The starting design is a 92-residue helical minibinder, modelled against a 5'-deoxynucleotidase from leotiomyceta. Whether each change raises or lowers binding is a computed prediction, as are all the structures, and no experiment has checked either.

Target sequence: MVTDNSMWTPETVLSTLPHPPDENSTSPVPFFHLIERLKTTKREGWRRFGINGESISDHMYRMSIMTMMAPPSLATKINIPHCTKMALIHDMAEALVGDITPVDHHITKAEKARREASVMDYITSTLLGKVPGGIFSGGEIKKVFEEYEKDETLEAHFVHDIDKMELLLQMVEYERSNEVDLTEFTHVASRIRLPEIQAWAAEVIQERKKKEA

Starting design: SEELDAALNRALDGDEDAAQELIDNMGEEFYNEAKAMAKAKLEANGGPNSKSKEAKKIRALIRFLEEVYIAKKFDFFGDIDEIKEDFLEALQ

In silico complex, binder last:
């Protein structure tokens, strides 16, 4: 379609807000206002099943707690506080990307990555760039986001597995509370890479089978 | 659709470009229709417990469709290449 010449940018969403965050502030408060959207944006994948799903922040919060439970065989090899931070950062761009395209199934991997990177740039430069210490705090947020996306460190592998494990837990919980069949989600267990997390996934799948019987 | 059925059949024949086409077009309506078509193919080929080569391929297709849909909906895009490779391998 040649009638739409504009790319998606953070402004695509910001222009629809009655009270967008103040830009280039010397205070982190506008950034704090932005991330409130993680508390009010639903994870849209559940809607197909008639489930009014958890917020993005609900998901990120449980992940952050789960990182603290890494078994000793893994915990001695990774920086747990760093993983907890990564869980809280990895979906931060959804504060803007998720709101506009809750069912945008035609977005390519590359386009989604471009949108997320542009939101992280907006956060780190426009919202935090003039905040005292904000270059360092924003730089750390962006670096941790990029580490998760690259998925090259053991920490990133662990948090990616925690993301999948949190989904499996939520699937079983929603099956119980909504009396629906979410069997198609069980395949996610096979994409978990770390043996320690595979063991948790196996336990959840076995728990599910017992209750179906 | 006739176009979707053709893409599913090409994917069942091991055509990587067809598998990629299914990935690229995976949305809610597309997924529902593709999954329903794949399930109908399975029933026509002995049902879910059939041990035939064709039934095994169709089950691999159903798993592929499910995994791609979930990966896109819950942002596991990093898994998609592996999902495709596993599907194509299962057809051998």
């Amino acid at each position: 379609m040649v009638t739409d010449n504009s790319m998606w940018t953070p402004e695509t969403v910001l222009s629809t807000l009655p009270h967008p965050p103040d830009e280039n502030s010397t205070s982190p408060v506008p950034f704090f206002h932005l991330i409130e959207r993680l508390k009010t944006t639903k994870r849209e994948g559940w809607r197909r099943f008639g489930i009014n799903g958890e917020s993005i922040s609900d998901h990120m919060y449980r992940m952050s707690i789960m990182t603290m439970m890494a078994p000793p065989s893994l915990a001695t090899k990774i920086n747990i506080p760093h993983c907890t931070k990564m869980a809280l950062i990895h979906d931060m761009a959804e504060a803007l990307v998720g709101d506009i395209t809750p069912v945008d199934h035609h977005i390519t991997k590359a386009e989604k990555a471009r949108r997320e990177a542009s939101v992280m740039d907006y956060i780190t430069s426009t919202l935090l760039g003039k905040v005292p210490g904000g270059i360092f705090s924003g730089g750390e947020i962006k670096k941790v986001f990029e580490e998760y996306e690259k998925d090259e460190t053991l920490e990133a592998h662990f948090v990616h597995d925690i993301d999948k494990m949190e989904l499996l837990l939520q699937m079983v919980e929603y099956e119980r509370s909504n009396e629906v069949d979410l069997t198609e989600f069980t395949h996610v267990a096979s994409r978990i890479r770390l043996p320690e997390i595979q063991a948790w996934a196996a336990e959840v799948i076995q728990e599910r089978k017992k209750k179906e019987a | 659709s006739e176009e979707l059925d053709a893409a599913l059949n090409r994917a069942l024949d091991g055509d990587e470009d067809a598998a990629q086409e299914l990935i690229d077009n995976m949305g809610e309506e597309f997924y529902n229709e593709a999954k329903a078509m794949a399930k109908a193919k399975l029933e026509a080929n002995g049902g879910p417990n059939s041990k035939s080569k064709e039934a095994k391929k169709i089950r691999a297709l159903i798993r592929f469709l499910e995994e791609v849909y979930i990966a896109k909906k819950f942002d596991f895009f990093g898994d998609i290449d592996e999902i495709k490779e596993d599907f194509l391998e299962a057809l051998q």

The binder presents helices 3, 4 and 5. Helix 3 lies against target R48 and E184, and helix 4 runs past target H187 and F185, with binder F74 nestled among target R43, G45, W46, L167 and F185. The loop that follows carries binder D75 and F76 toward a mixture of acidic and basic target residues, and the acids of helix 5 gather around target K164 and R191. Every mutation is in the binder, and each mutant is compared with the incumbent, the best design so far.

The first mutant, Y31→E with E67→R, is strongly disfavored by the calculation. Binder Y31 rests on target R48 and hydrogen-bonds to target E184, while binder E67 lies on target H187 and forms a salt bridge with target R191. The mutations place an acid beside an acid and a base beside a base. Repulsion is a plausible cause, but the mutant has no reliable pose, and the two effects cannot be separated.

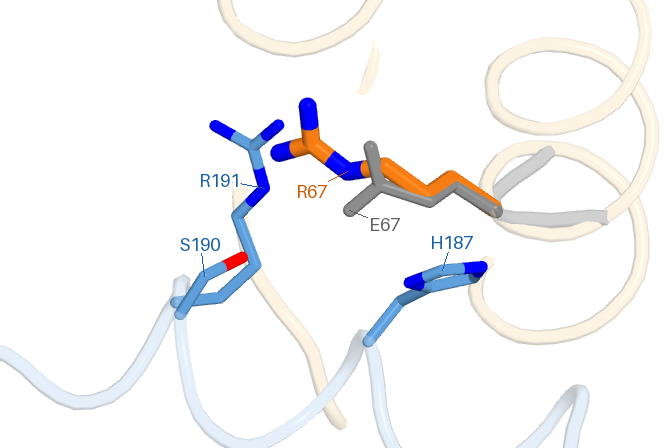
E67→R laid onto the incumbent's pose near target H187, S190 and R191, with the old side chain gray, the new one orange and target residues blue. Only one of the repeated predictions is pictured each time, with dashes for its possible hydrogen bonds; the description keeps to bonds found in a majority of the models.

D75→V with E82→Q is expected to be a much weaker binder. Binder D75 sits close to the target acids D91, E94 and E116 but also pairs with target K112, and binder E82 pairs with target R191. No trustworthy placement emerges once both charges are gone. Any relief from repulsion may be outweighed by the lost salt bridges, or by putting valine in such polar surroundings.

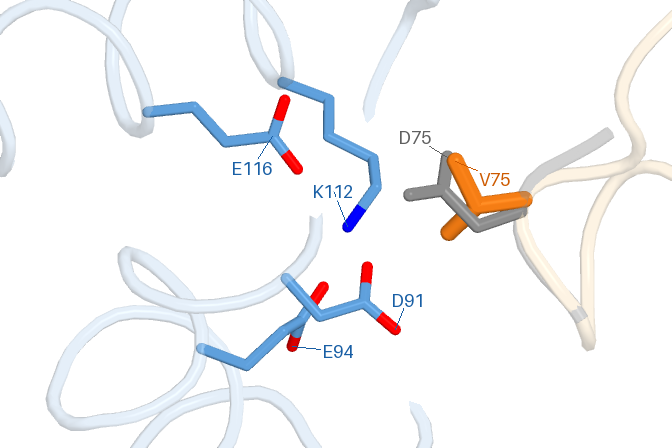
D75→V superimposed on the incumbent's pose, among target D91, E94, K112 and E116.

Y31→F with R63→Q outperforms the starting design in silico. Binder F31 keeps the ring against target R48 and gives up the hydrogen bond to target E184. Binder Q63 still lies on target H187, losing arginine's hydrogen bond to target S190 but also its positive charge near target R191. Hydrogen bonds from binder N32 to target R48 and from binder E66 to target H187 disappear too. Reduced repulsion could explain a gain despite these losses, though neither mutation is tested alone. Both pass into the new incumbent.

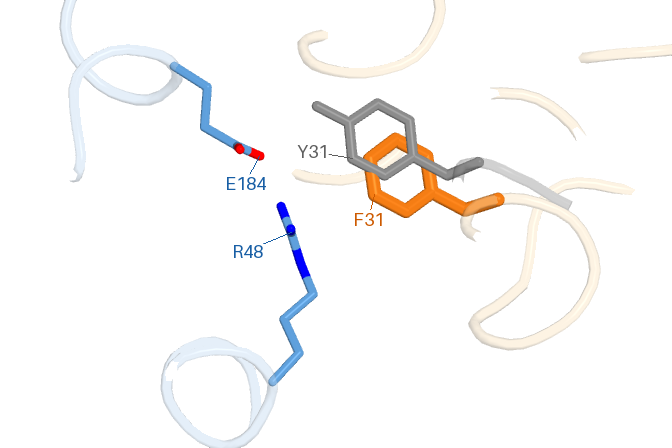
Y31→F beside target R48 and E184.

The pairing of F77→V and D86→N is far inferior by the score, and its binding mode is uncertain. In the incumbent, binder F77 lies against target K109 and K112, whose long aliphatic stems can offer a ring a nonpolar surface. Binder D86 forms a salt bridge with target R191. Valine has less reach and asparagine has no charge, so either could be responsible.

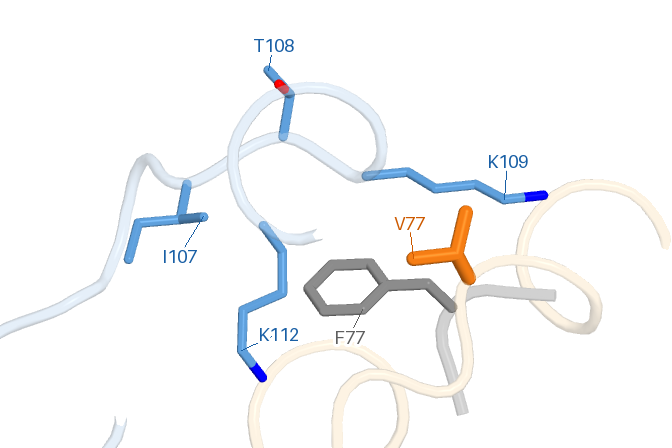
F77→V placed on the incumbent's pose, with target I107, T108, K109 and K112.

G27→T together with F74→N is expected to hurt badly. Binder G27 only grazes target H105, whereas binder F74 fills the pocket lined by target W46, L167 and F185. A small polar amide is a poor substitute for a ring there, making F74→N the likelier culprit, although the model gives no dependable pose to check.

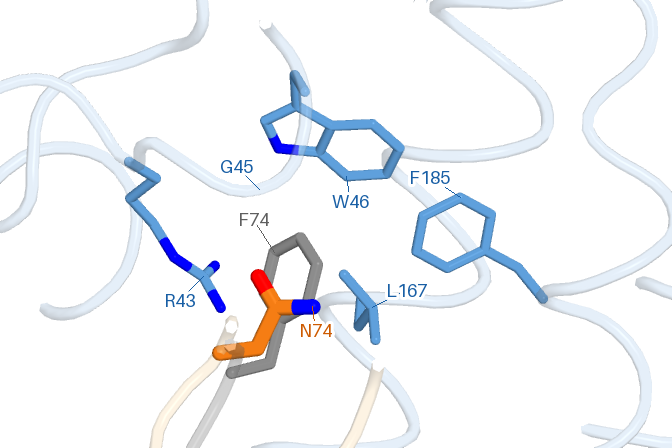
F74→N overlaid on the incumbent's pose, amid target R43, G45, W46, L167 and F185.

On its own, M26→F leaves the score essentially unchanged. Methionine and phenylalanine at this binder loop position both just brush target H105 and H106, so the ring finds no new surface to cover. Elsewhere, binder I83 slips off target R191. The incumbent keeps M26.

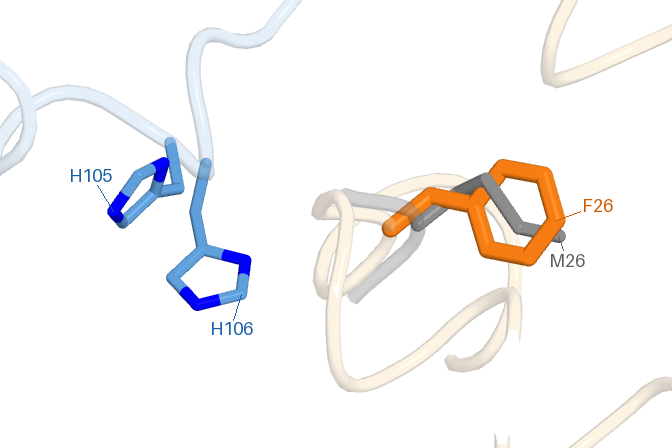
M26→F next to target H105 and H106.

At the neighboring position, G27→W underperforms the incumbent in silico. Where glycine hardly reaches the target, tryptophan lies against target H105, H106 and I107 and hydrogen-bonds to the backbone of H105. These added contacts do not explain the decline. One possibility is that the binder loop needs the backbone freedom of glycine.

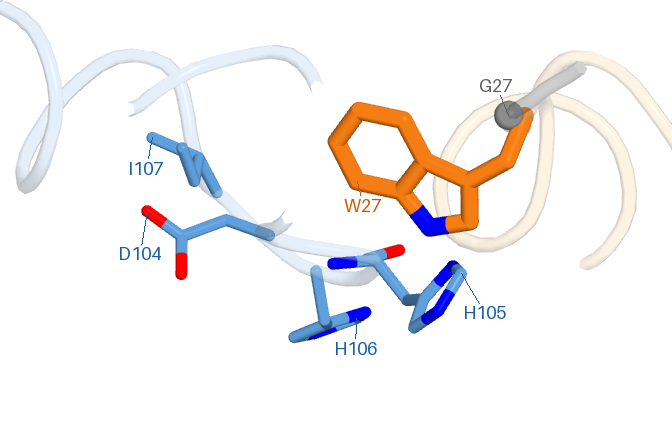
G27→W with target D104, H105, H106 and I107.

The calculation heavily disfavors F76→H combined with F77→D and cannot place the mutant with confidence. Binder F76 normally contacts target D163, K164, L167 and V188, and binder F77 covers the stems of target K109 and K112. Both positions become more polar at once. Aspartate might seem a match for the lysines, but it offers none of the ring's broad nonpolar face. This mutant alone cannot assign the blame.

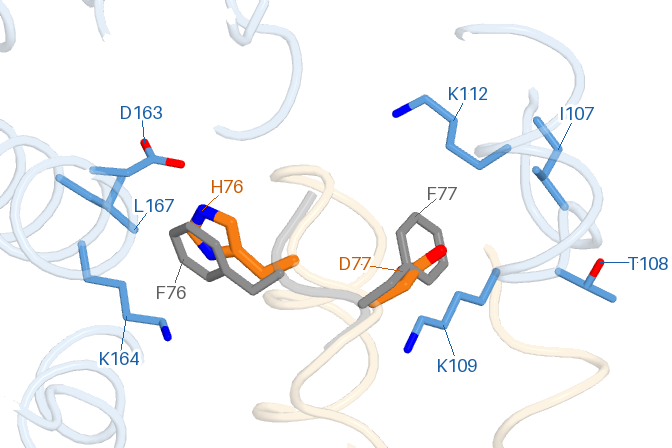
F76→H and F77→D laid onto the incumbent's pose, near target K109, K112, D163, K164 and L167.

E29→Q with D86→N is predicted to be a far weaker binder, with no settled pose. Binder E29 has no persistent contact with the target, while binder D86 pairs with target R191. Both mutants containing D86→N fare poorly, which suggests that this salt bridge matters, although each also carries a second mutation.

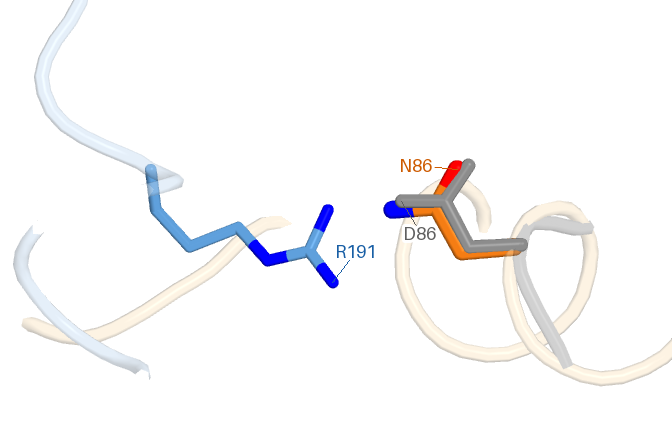
D86→N superimposed on the incumbent's pose, beside target R191.

Next, E67→V with D79→M scores as greatly inferior. Binder E67 pairs with target R191, and binder D79 pairs with target K164 while resting against R191. Hydrophobic replacements could supply packing but cannot balance those positive charges. That probably accounts for the loss, though no credible complex is available to inspect.

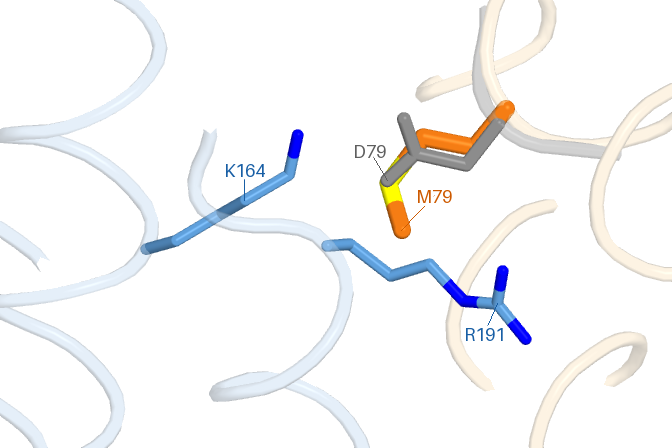
D79→M placed on the incumbent's pose, with target K164 and R191.

F74→A with D75→N falls far below the incumbent in silico. Here the modelled contacts can be read. Binder N75 trades the salt bridge with target K112 for hydrogen bonds to target D91, E94 and E116, which had been sources of repulsion. The backbone at binder E28 and E29 gains hydrogen bonds to target D104, and binder E66 regains its bond to target H187, while binder I83 leaves target R191. Binder A74, however, only skims target R43 and L167, and the packing on target G45, W46 and F185 is gone. The emptied pocket seems to cost more than the polar contacts return, though the separate effect of D75→N is unknown.

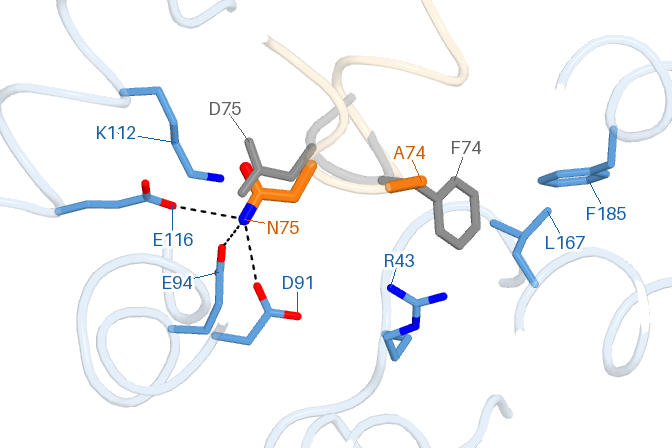
F74→A and D75→N among target R43, D91, E94, K112, E116, L167 and F185.

F76→H by itself is favored by the calculation. Binder H76 stays against target K164 and hydrogen-bonds to target D163, giving up phenylalanine's contact with target L167 and V188. Binder I83 also loses its packing on target R191. A ring that can donate a hydrogen bond apparently suits the nearby carboxylate better than a purely nonpolar one. H76 joins the incumbent, and the result points to F77→D as the likely problem in the earlier pair.

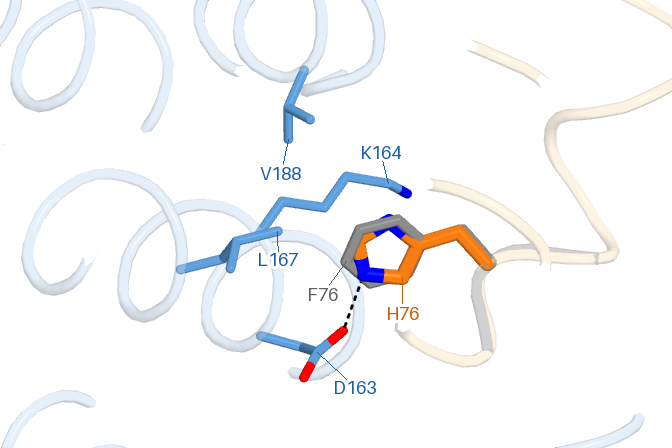
F76→H with target D163, K164, L167 and V188.

F31→L plus I70→L is expected to hurt severely, and the model finds no convincing arrangement. Binder F31 lies on target R48, and binder I70 sits against target E184 and F185. Both sites remain hydrophobic, but leucine lacks the flat face that suits arginine and branches differently from isoleucine. Shape may therefore matter at one or both positions.

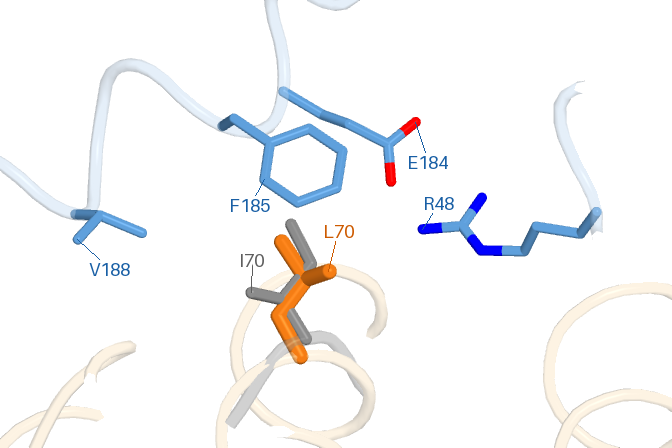
I70→L overlaid on the incumbent's pose, near target R48, E184, F185 and V188.

By the score, F77→A with I83→F is much inferior. In the current incumbent, binder F77 contacts target T108 as well as K109 and K112, while binder I83 makes only glancing contact with target R191. The mutant's pose is unresolved. Stripping the ring from position 77 fits the earlier losses with valine and aspartate, but added bulk at position 83 could also contribute.

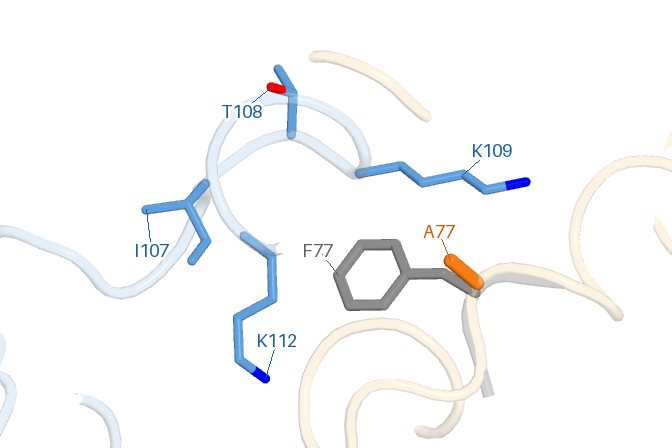
F77→A laid onto the incumbent's pose, with target I107, T108, K109 and K112.

The single mutation E82→D is sharply disfavored by the calculation. Binder E82 both lies along target R191 and forms a salt bridge with it. Aspartate keeps the charge but is a methylene shorter and less suited to a helix. With no reliable pose the cause remains an inference, but charge alone is evidently insufficient here, and reach probably matters too.

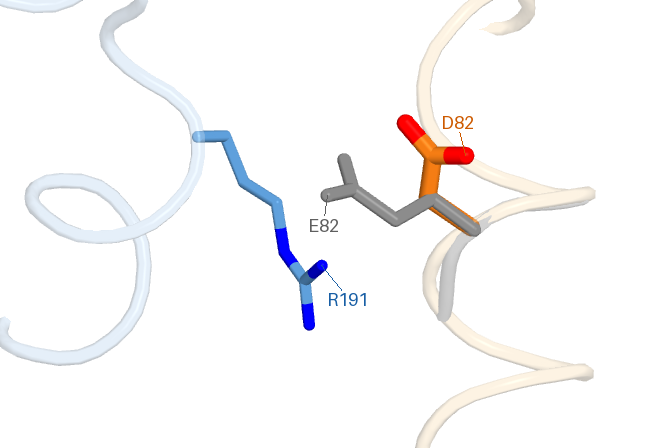
E82→D superimposed on the incumbent's pose, beside target R191.

F74→M with F77→L is expected to bind much more weakly, and its placement is doubtful. Binder F74 occupies the pocket by target W46 and F185, and binder F77 covers the target's K109 and K112 side chains. Even sizeable hydrophobic replacements do not maintain the predicted complex, suggesting that at least one site needs an aromatic ring.

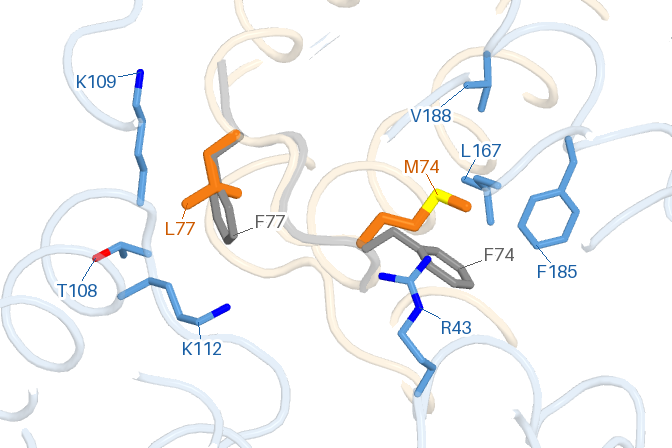
F74→M and F77→L placed on the incumbent's pose, with target R43, K109, K112, L167 and F185.

K72→I with K73→Q is superior by the score. Binder K72 lightly contacts target H106 and I107, and isoleucine retains only a faint touch on H106. Binder Q73 keeps lysine's packing on target G45 and adds a hydrogen bond to target R48. That bond, along with less positive charge near the arginine, may explain the gain, though the mutations are not tested separately. Both are carried forward.

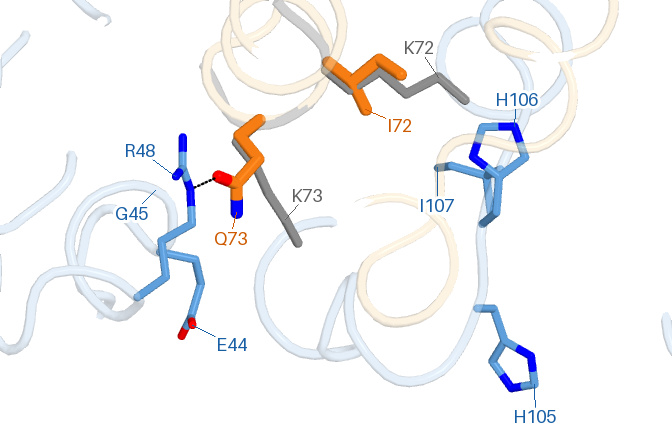
K73→Q and K72→I near target G45, R48, H106 and I107.

This incumbent is the best design overall, combining Y31→F, R63→Q, K72→I, K73→Q and F76→H. It is expected to be a far stronger binder than the starting design, and its interface is predicted with confidence. In that model, the backbone at binder D24 and M26 also hydrogen-bonds to target H106, and binder I83 again rests on target R191.

Final design: SEELDAALNRALDGDEDAAQELIDNMGEEFFNEAKAMAKAKLEANGGPNSKSKEAKKIRALIQFLEEVYIAIQFDHFGDIDEIKEDFLEALQ

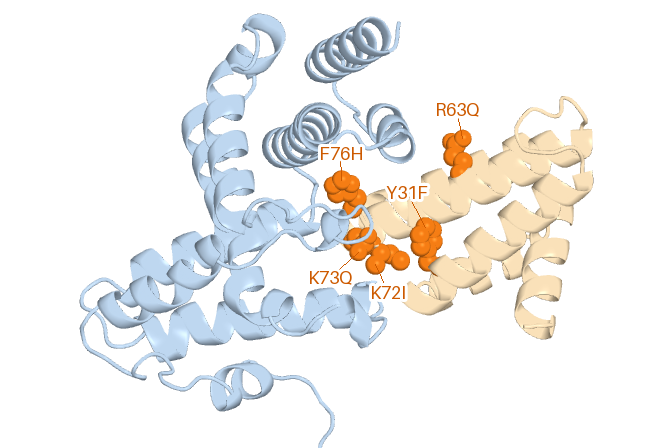
The whole final complex, with the target pale blue, the binder pale orange and side chains that differ from the start as orange spheres.

For this target, the predictions favor phenylalanine at binder position 74, in the pocket by target W46, L167 and F185, and at 77, across target K109 and K112. They also favor a ring at 31 against target R48 and isoleucine at 70 against target F185. Most of this evidence comes from paired mutations. The best-supported single choices are histidine at 76, hydrogen-bonding to target D163, and glutamate over aspartate at 82. The basic patch of target K164 and R191 appears to want acids at binder 67, 79, 82 and 86, while neutral glutamine at 63 and 73 appears to suit the sites near target R191 and R48. The changes to avoid, by these predictions, are shrinking the rings at 74 and 77, neutralizing or reversing the acids around target R191, and placing tryptophan at 27 merely to add contact.